# Mutating a nanobody against a Nocardioides recombinase-domain protein

The target is a resolvase/invertase-type recombinase catalytic domain-containing protein from Nocardioides.

Target sequence: MSNPRPVLLGYIRADVLKSASRIRRVQAQLASFAHREVFSLGTVYVEEGIDSGVFHSLLDELAHDDSVWGVVVPDLRHLTVVEQLLLRTRGDAAGIPLLIADHARGRLT

Starting nanobody, numbered sequentially along the chain: QVQLQESGGGLVQAGGSLRLSCVASGRDGDGRSAVWFRQAPGKERKFVAAIRVQRILYAESVKGRFTISRDNAKNTVHLQMNSLKPEDTAVYYCHSMLPWGSGAYWGKGTQVTVSS

Folding the sequences together gives this model.
Amino acid sequence: MSNPRPVLLGYIRADVLKSASRIRRVQAQLASFAHREVFSLGTVYVEEGIDSGVFHSLLDELAHDDSVWGVVVPDLRHLTVVEQLLLRTRGDAAGIPLLIADHARGRLT
Amino acid sequence: QVQLQESGGGLVQAGGSLRLSCVASGRDGDGRSAVWFRQAPGKERKFVAAIRVQRILYAESVKGRFTISRDNAKNTVHLQMNSLKPEDTAVYYCHSMLPWGSGAYWGKGTQVTVSS
């Protein structure tokens, strides 16, 4: 089986976005980010509520899927401080970065 | 700020070898993940090989012929290309993603031309 590209996993919190249409829009933004960096977007994990276990499913895929080369979120509102620490700890050990897909609001202020 | 510089491209006959290098200047290069892509004229960029701390990944078309490696003392990633074919002709780009500032960096590319 050919493996033509490394994979980015997505993670978003539905309670940050509040609507299904914004979730779809953000998923498209993550896909565009992955494509611009010439990566594949894999599973986009959508956290529906606090402690629903979706984040742990993300961590499980990181541990077991050798094709995963990064985790992308729309911005840091989508991760708690504890989740950021867990990803940094796992990411540093495995060399898997946490990436933030810029919403193209402009960096210059 | 990080800059990536590719080198080692050139003209080589089919069956020959080249060794590409990607040097990162600036920040910490230890543990850096790096990805090689290539782009043939008129085509989109395609994945070639990637390296991170304990993982190496190759595109199927280059597996067994190309070897990616890292020299942390020199902040350098190498791509050893053996048994080159005309279809390997492309500009080869080095790419690195940094966790800070959503930074992703591309080098300017190095041309590899394989004649038959």

All structures and binding effects described here are computed predictions rather than measurements.

## S33→P + S102→G + A104→I

Predicted affinity is essentially unchanged by S33→P + S102→G + A104→I. Proline settles against target W69 and P97, and isoleucine against target E37 and L99, where the old side chains made little contact. Binder H95 loses its hydrogen bond to target E37, possibly offsetting the added packing. The starting nanobody remains the template, the design on which new candidates are built.

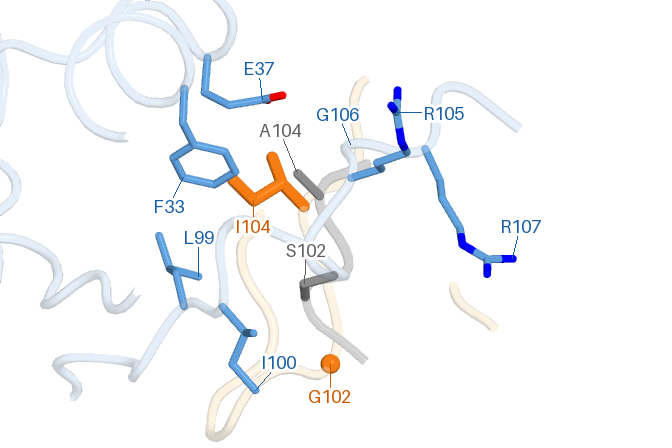
A104→I and S102→G near target E37, L99 and R107, with old side chains gray, new ones orange and target residues blue. These views use one predicted model apiece and draw its polar contacts as dashes; a bond that most other predictions lack is treated as absent in the text.

## I51→F + L57→V + G101→D

With I51→F + L57→V + G101→D, the nanobody is predicted to bind worse. In the template, binder L57 rests on target W69, which binder I51 only grazes. A shorter valine might weaken that packing, but the candidate has no reliable modelled placement to reveal the cause. The template is kept.

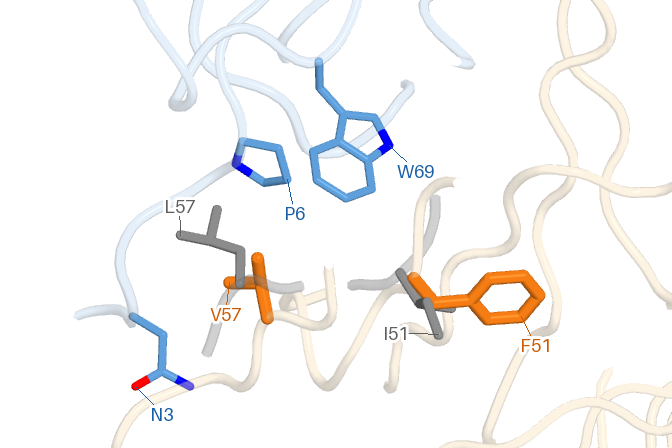
L57→V and I51→F beside target N3, P6 and W69.

## S33→I + M97→V + S102→G

A large predicted gain follows S33→I + M97→V + S102→G. In the binder's CDR1 loop, serine 33 only brushed the target, whereas isoleucine meets target F39, W69 and P97. In CDR3, valine 97 retains methionine's contacts with target F39 and L99, and glycine 102 makes no lasting contact.

The binder shifts, bringing its V35 against target V38 and its R52 into a salt bridge with target D92. Covering three target rings with a nonpolar side chain plausibly explains the gain, although isoleucine is not tested alone. This candidate becomes the template.

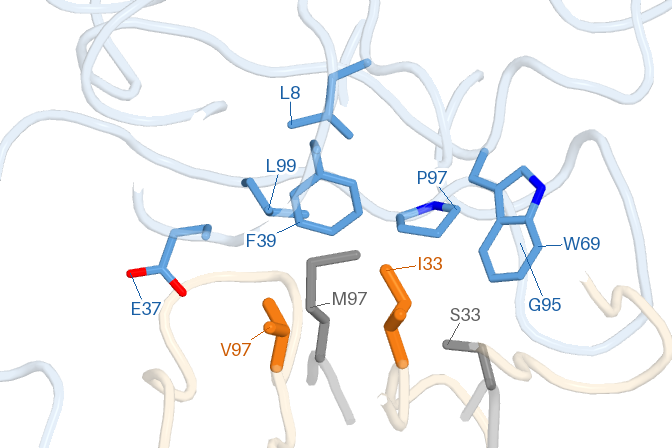
M97→V and S33→I with target F39, W69, P97 and L99.

## L57→G + W100→Y

L57→G + W100→Y scores far below the new template and is dropped. Binder L57, in CDR2, spans target P4, R5, P6 and W69; glycine leaves only a faint touch on W69. Tyrosine 100 keeps tryptophan's contacts with target R88 and L98 and adds a hydrogen bond to the I96 backbone, but loses target Q84 and L87. Reduced packing at either position could be responsible.

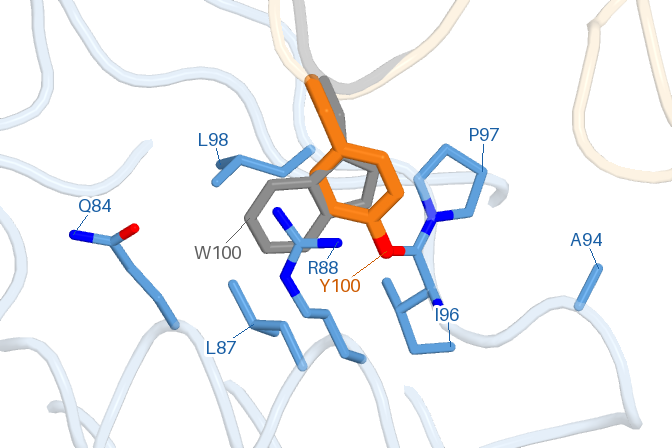
W100→Y among target Q84, L87, R88, I96 and L98.

## I51→V + Y58→T

The candidate with I51→V + Y58→T scores about level with the template, which stays in place. Valine grazes target W69 as isoleucine did, and threonine gives up only a marginal contact with target P4. Both CDR2 positions appear peripheral to this interface.

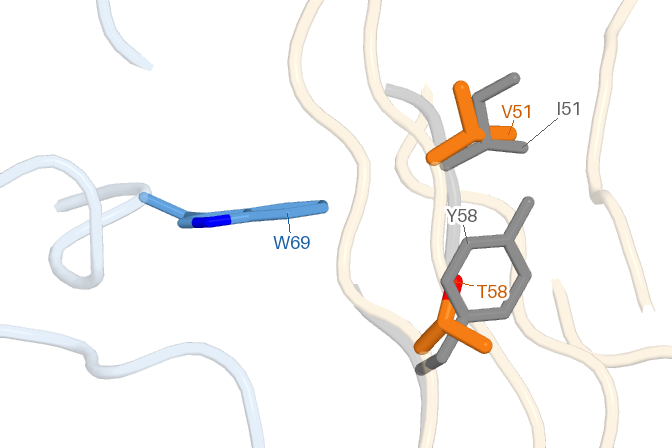
I51→V and Y58→T with target W69.

## W100→G + A104→S

Predicted affinity increases with W100→G + A104→S. Binder W100 lay against target Q84, L87, R88 and L98, sharing a backbone hydrogen bond with the last. Glycine gives up that packing and bonds to the backbone of target I96 instead. Binder position 104 touches the target only lightly before and after.

Elsewhere, binder V35 moves from target V38 to F39, binder A50 reaches target P6, and binder R45 hydrogen-bonds to the backbone of target R36. A smaller, more flexible residue in CDR3 may let the whole nanobody seat better, though the two mutations are not separated. Both enter the template.

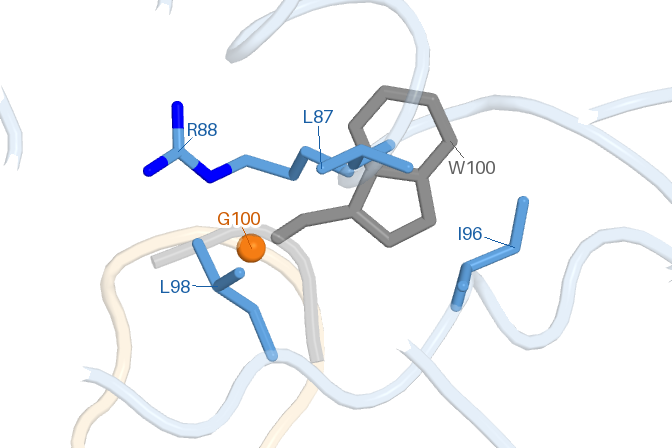
W100→G near target L87, R88, I96 and L98, with the old binder overlaid on the new pose.

## Q54→E + I56→T + L57→M

Q54→E + I56→T + L57→M is expected to give a weaker binder and is set aside. Methionine reaches the same four target residues as leucine, binder position 56 still skims target W69, and position 54 has no persistent partner. The contacts do not explain the loss.

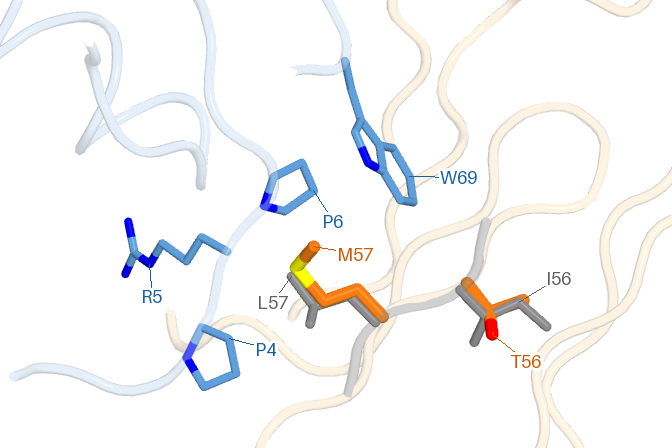
L57→M and I56→T beside target P4, R5, P6 and W69.

## Y58→T + Y105→Q

Predicted affinity decreases sharply with Y58→T + Y105→Q, so the template stands. Neither tyrosine makes substantial target contact, yet the recently acquired contacts of binder V35, R45 and A50 disappear. Since Y58→T was tolerated in an earlier candidate, suspicion falls on binder Y105, which may support the shape of CDR3.

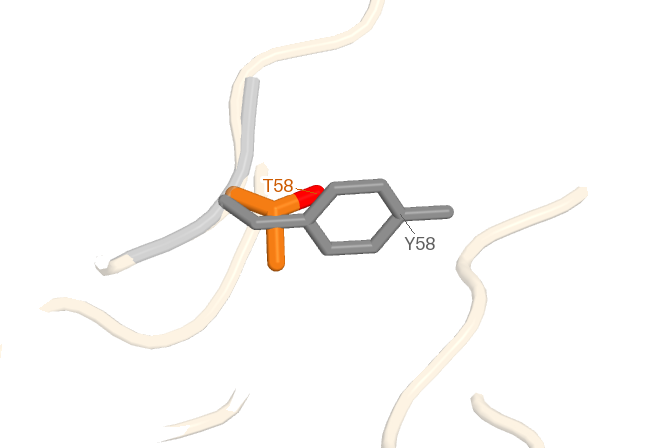
Y58→T, with the old binder overlaid on the new pose and no target residue near enough to draw.

## A50→W + R52→F + P99→Y

Introducing three aromatics, A50→W + R52→F + P99→Y, brings a large predicted loss. Tryptophan 50 trades target P6 for F39, phenylalanine 52 cannot make arginine's hydrogen bond to the target G95 backbone, and position 99 moves from target G95 to R88. The binder shifts and its I33 leaves target W69, suggesting that the added bulk disturbs the fit. None is retained.

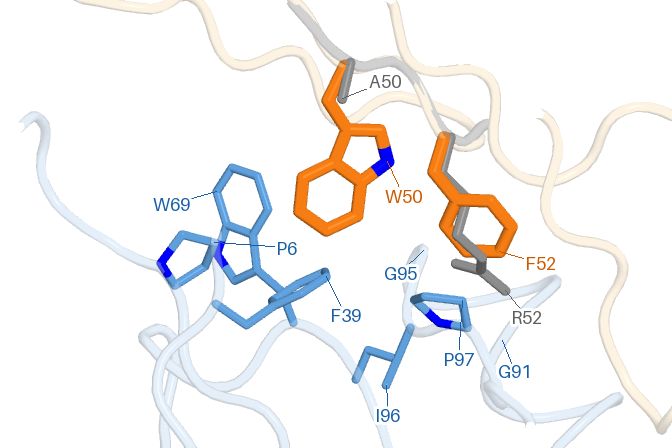
R52→F and A50→W near target F39, W69, G95 and P97, with the old binder superposed on the new pose.

## I33→Q + R55→K + P99→I

The I33→Q + R55→K + P99→I candidate is predicted to bind much worse and is discarded. In the template, binder R55 forms a salt bridge with target D66 and hydrogen-bonds to the backbones of target D66 and V68. Lysine keeps the charge but lacks arginine's broad array of donors, while glutamine 33 puts a polar group at a nonpolar contact. Either could matter, but the candidate cannot be placed with confidence.

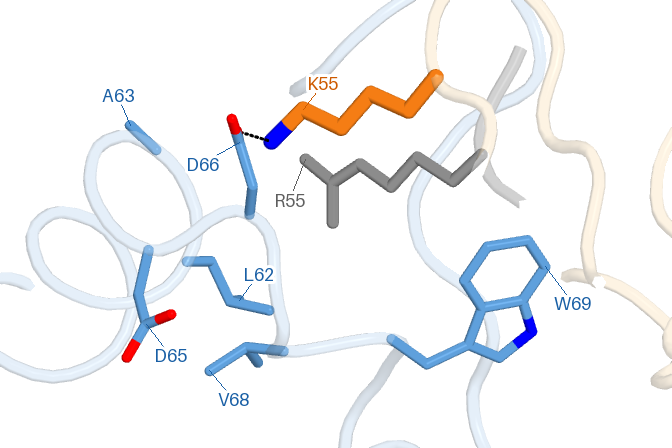
R55→K with target D65, D66, V68 and W69.

## R52→K + V97→L

R52→K + V97→L scores far below the template, which is kept. Binder R52 lies against target W69 and P97 and bonds to the G95 backbone, while binder V97 fits among target F39, P97, L98 and L99. No dependable pose emerges for the candidate. Since charge and hydrophobicity are conserved, side-chain shape may matter at one or both sites.

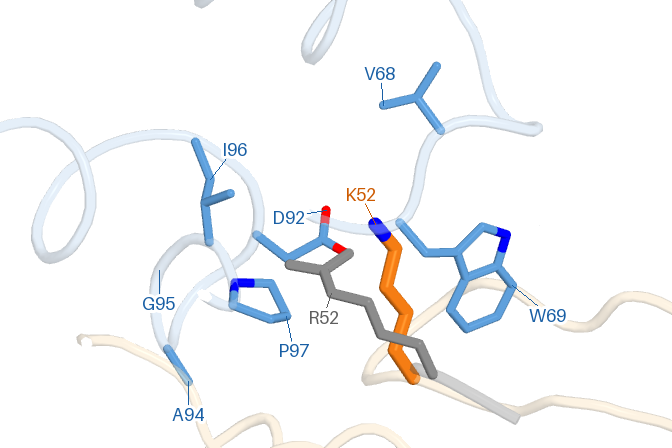
R52→K near target W69, D92, G95 and P97.

## L57→I + H95→Y + Y105→L

A much weaker binder is expected from L57→I + H95→Y + Y105→L. Tyrosine 95 preserves histidine's hydrogen bond to target E37 and its contact with target F39. In the shifted pose, however, isoleucine 57 loses target P4, R5 and P6 and scarcely reaches W69. Branching nearer the backbone may suit this site poorly, though replacing binder Y105 could also contribute. The template is unchanged.

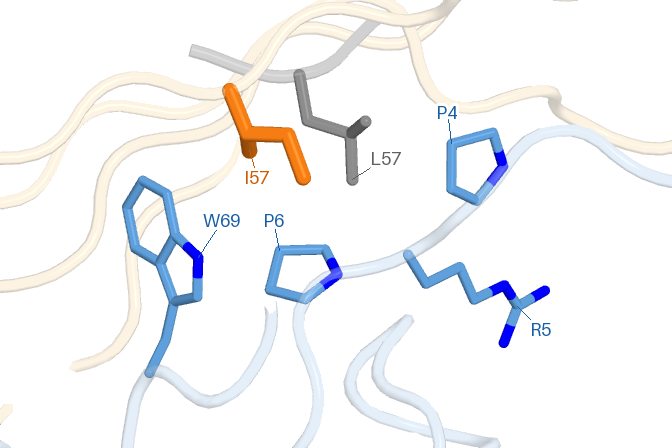
L57→I beside target P4, R5, P6 and W69.

## I33→Q + R55→G + L57→M

With I33→Q + R55→G + L57→M, predicted affinity decreases greatly. As the binder shifts, glutamine 33 gains a hydrogen bond to the target G95 backbone but leaves target F39 and P97. Glycine 55 forfeits all of arginine's contacts, including the salt bridge to target D66, and methionine 57 loses target R5 and W69. The new contacts apparently cannot repay these losses, and the candidate is dropped.

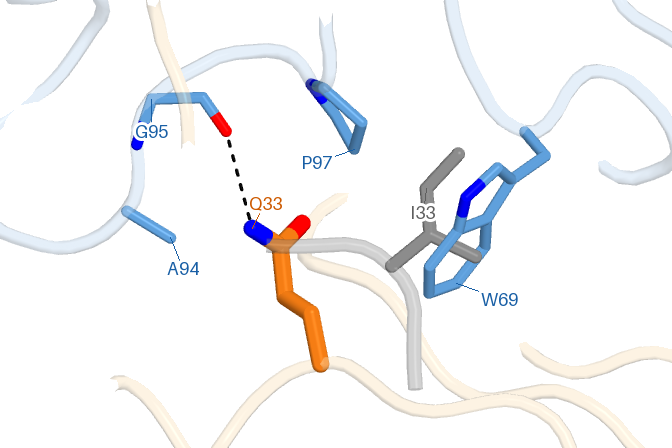
I33→Q with target W69, A94, G95 and P97, the old binder overlaid on the new pose.

## G31→D + Y105→N

G31→D + Y105→N produces a large predicted loss and is not adopted. Binder G31 only skims target A94, G95 and P97, and neither new residue holds a target contact. The pose moves, and binder V35, R45 and A50 lose the same contacts as in the candidate containing Y105→Q. An indirect effect on loop shape is plausible.

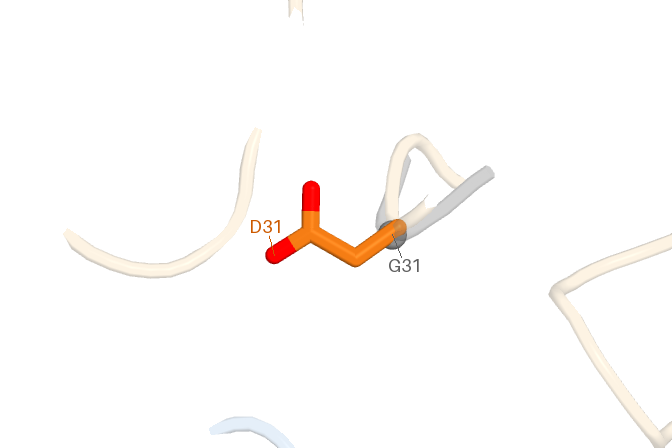
G31→D, with the old binder superposed on the new pose and no target residue within drawing range.

## G31→R + I51→L + G100→N

The nanobody is predicted to bind far worse with G31→R + I51→L + G100→N, so the template remains. Binder G100 shares a backbone hydrogen bond with target I96, and binder G31 lies near the same target segment. Side chains here might crowd the target or restrict the loops, but there is no trustworthy pose to check.

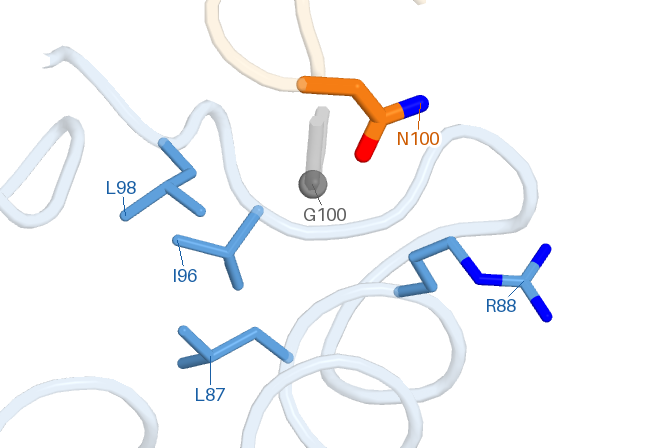
G100→N near target L87, R88, I96 and L98.

## G31→T + G100→A

G31→T + G100→A also scores far below the template and is set aside. Smaller replacements for the same two glycines, this time with binder I51 intact, still yield no reliable placement. At least one glycine therefore seems important, although the pair does not reveal which.

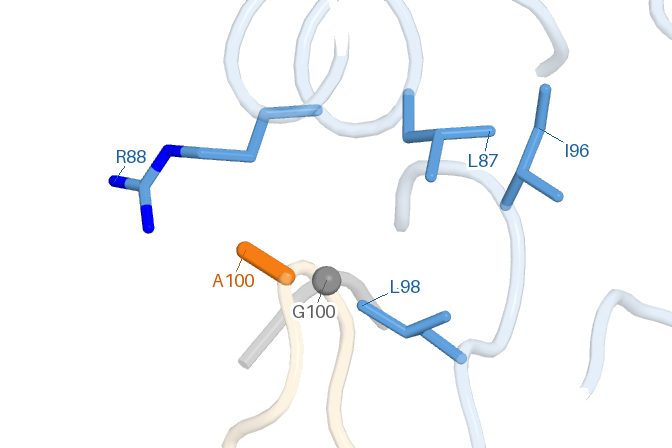
G100→A near target L87, R88, I96 and L98.

## R55→G + I56→T + L57→K

A steep predicted loss accompanies R55→G + I56→T + L57→K, leaving the template as it is. The mutations remove the arginine that pairs with target D66 and put a positive charge where leucine met target P4, R5, P6 and W69. Two CDR2 anchors are probably compromised at once, though the candidate's pose is uncertain.

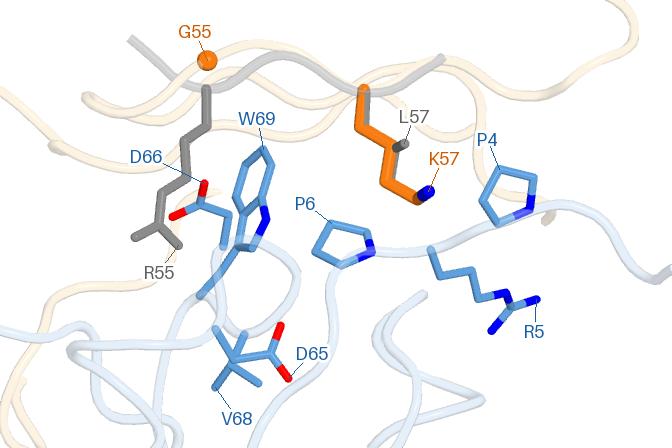
L57→K and R55→G near target R5, P6, D66 and W69, with the candidate overlaid on the earlier design's pose.

## L57→V + Y105→K

The L57→V + Y105→K candidate is expected to be a much weaker binder and is not kept. Valine holds target W69 but loses P4, R5 and P6, and binder F47 also loses target P4. Valine may be too short to bridge this surface. Lysine 105 has no stable target contact, but an indirect cost remains possible.

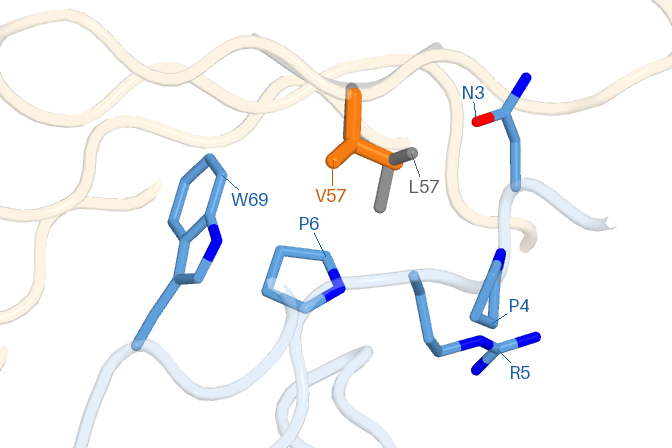
L57→V beside target P4, R5, P6 and W69.

## I56→Y + L57→H

Predicted affinity decreases markedly with I56→Y + L57→H. Tyrosine 56, like isoleucine, only brushes target W69. Histidine 57 keeps target P6 and hydrogen-bonds to target N3, but gives up P4, R5 and W69. A polar contact seems a poor substitute for leucine's broad packing, and the template is retained.

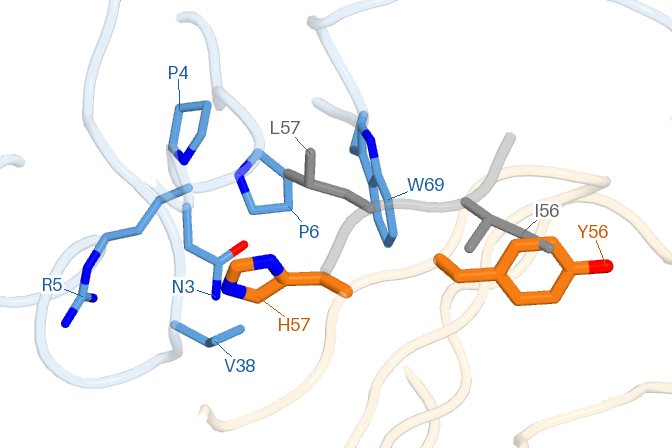
L57→H and I56→Y with target N3, P4, P6 and W69.

## The design with S33→I + M97→V + W100→G + S102→G + A104→S

The best design carries these five mutations. It is predicted to bind far better than the starting nanobody, and its interface is modelled with confidence.

Final sequence: QVQLQESGGGLVQAGGSLRLSCVASGRDGDGRIAVWFRQAPGKERKFVAAIRVQRILYAESVKGRFTISRDNAKNTVHLQMNSLKPEDTAVYYCHSVLPGGGGSYWGKGTQVTVSS

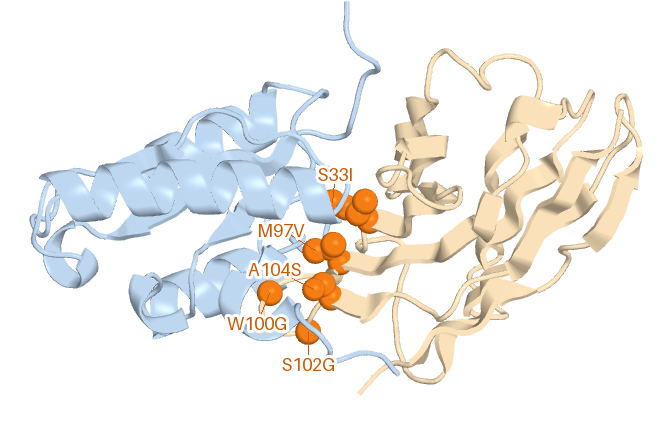
The whole final complex, with the target pale blue, the binder pale orange and side chains that differ from the start as orange spheres.

## What this target wants from a binder

The predictions favor compact nonpolar side chains over the target surface formed by F39, W69, P97 and L99. Binder I33 and V97 supply them, flanked by V35 and A50. Binder L57 bridges target W69 and the P4–P6 segment, and every candidate replacing it scores lower. The binder's framework adds F37 and F47 against target V38, and W106 against target L108.

The favored polar contacts largely involve the target's backbone. Binder R55 bonds to it at D66 and V68 while pairing with the D66 charge, binder R52 bonds at G95, and binder R45 at R36. In CDR3, binder L98 and G100 pair backbone to backbone with target L98 and I96, respectively, and binder H95 hydrogen-bonds to target E37.

The predictions also favor keeping binder G31, G100 and Y105, perhaps for loop shape. They disfavor glutamine at binder position 33, replacing either R52 or R55, and crowding positions 50, 52 and 99 with aromatics. Because the mutations come in groups, these preferences for individual positions remain inferences.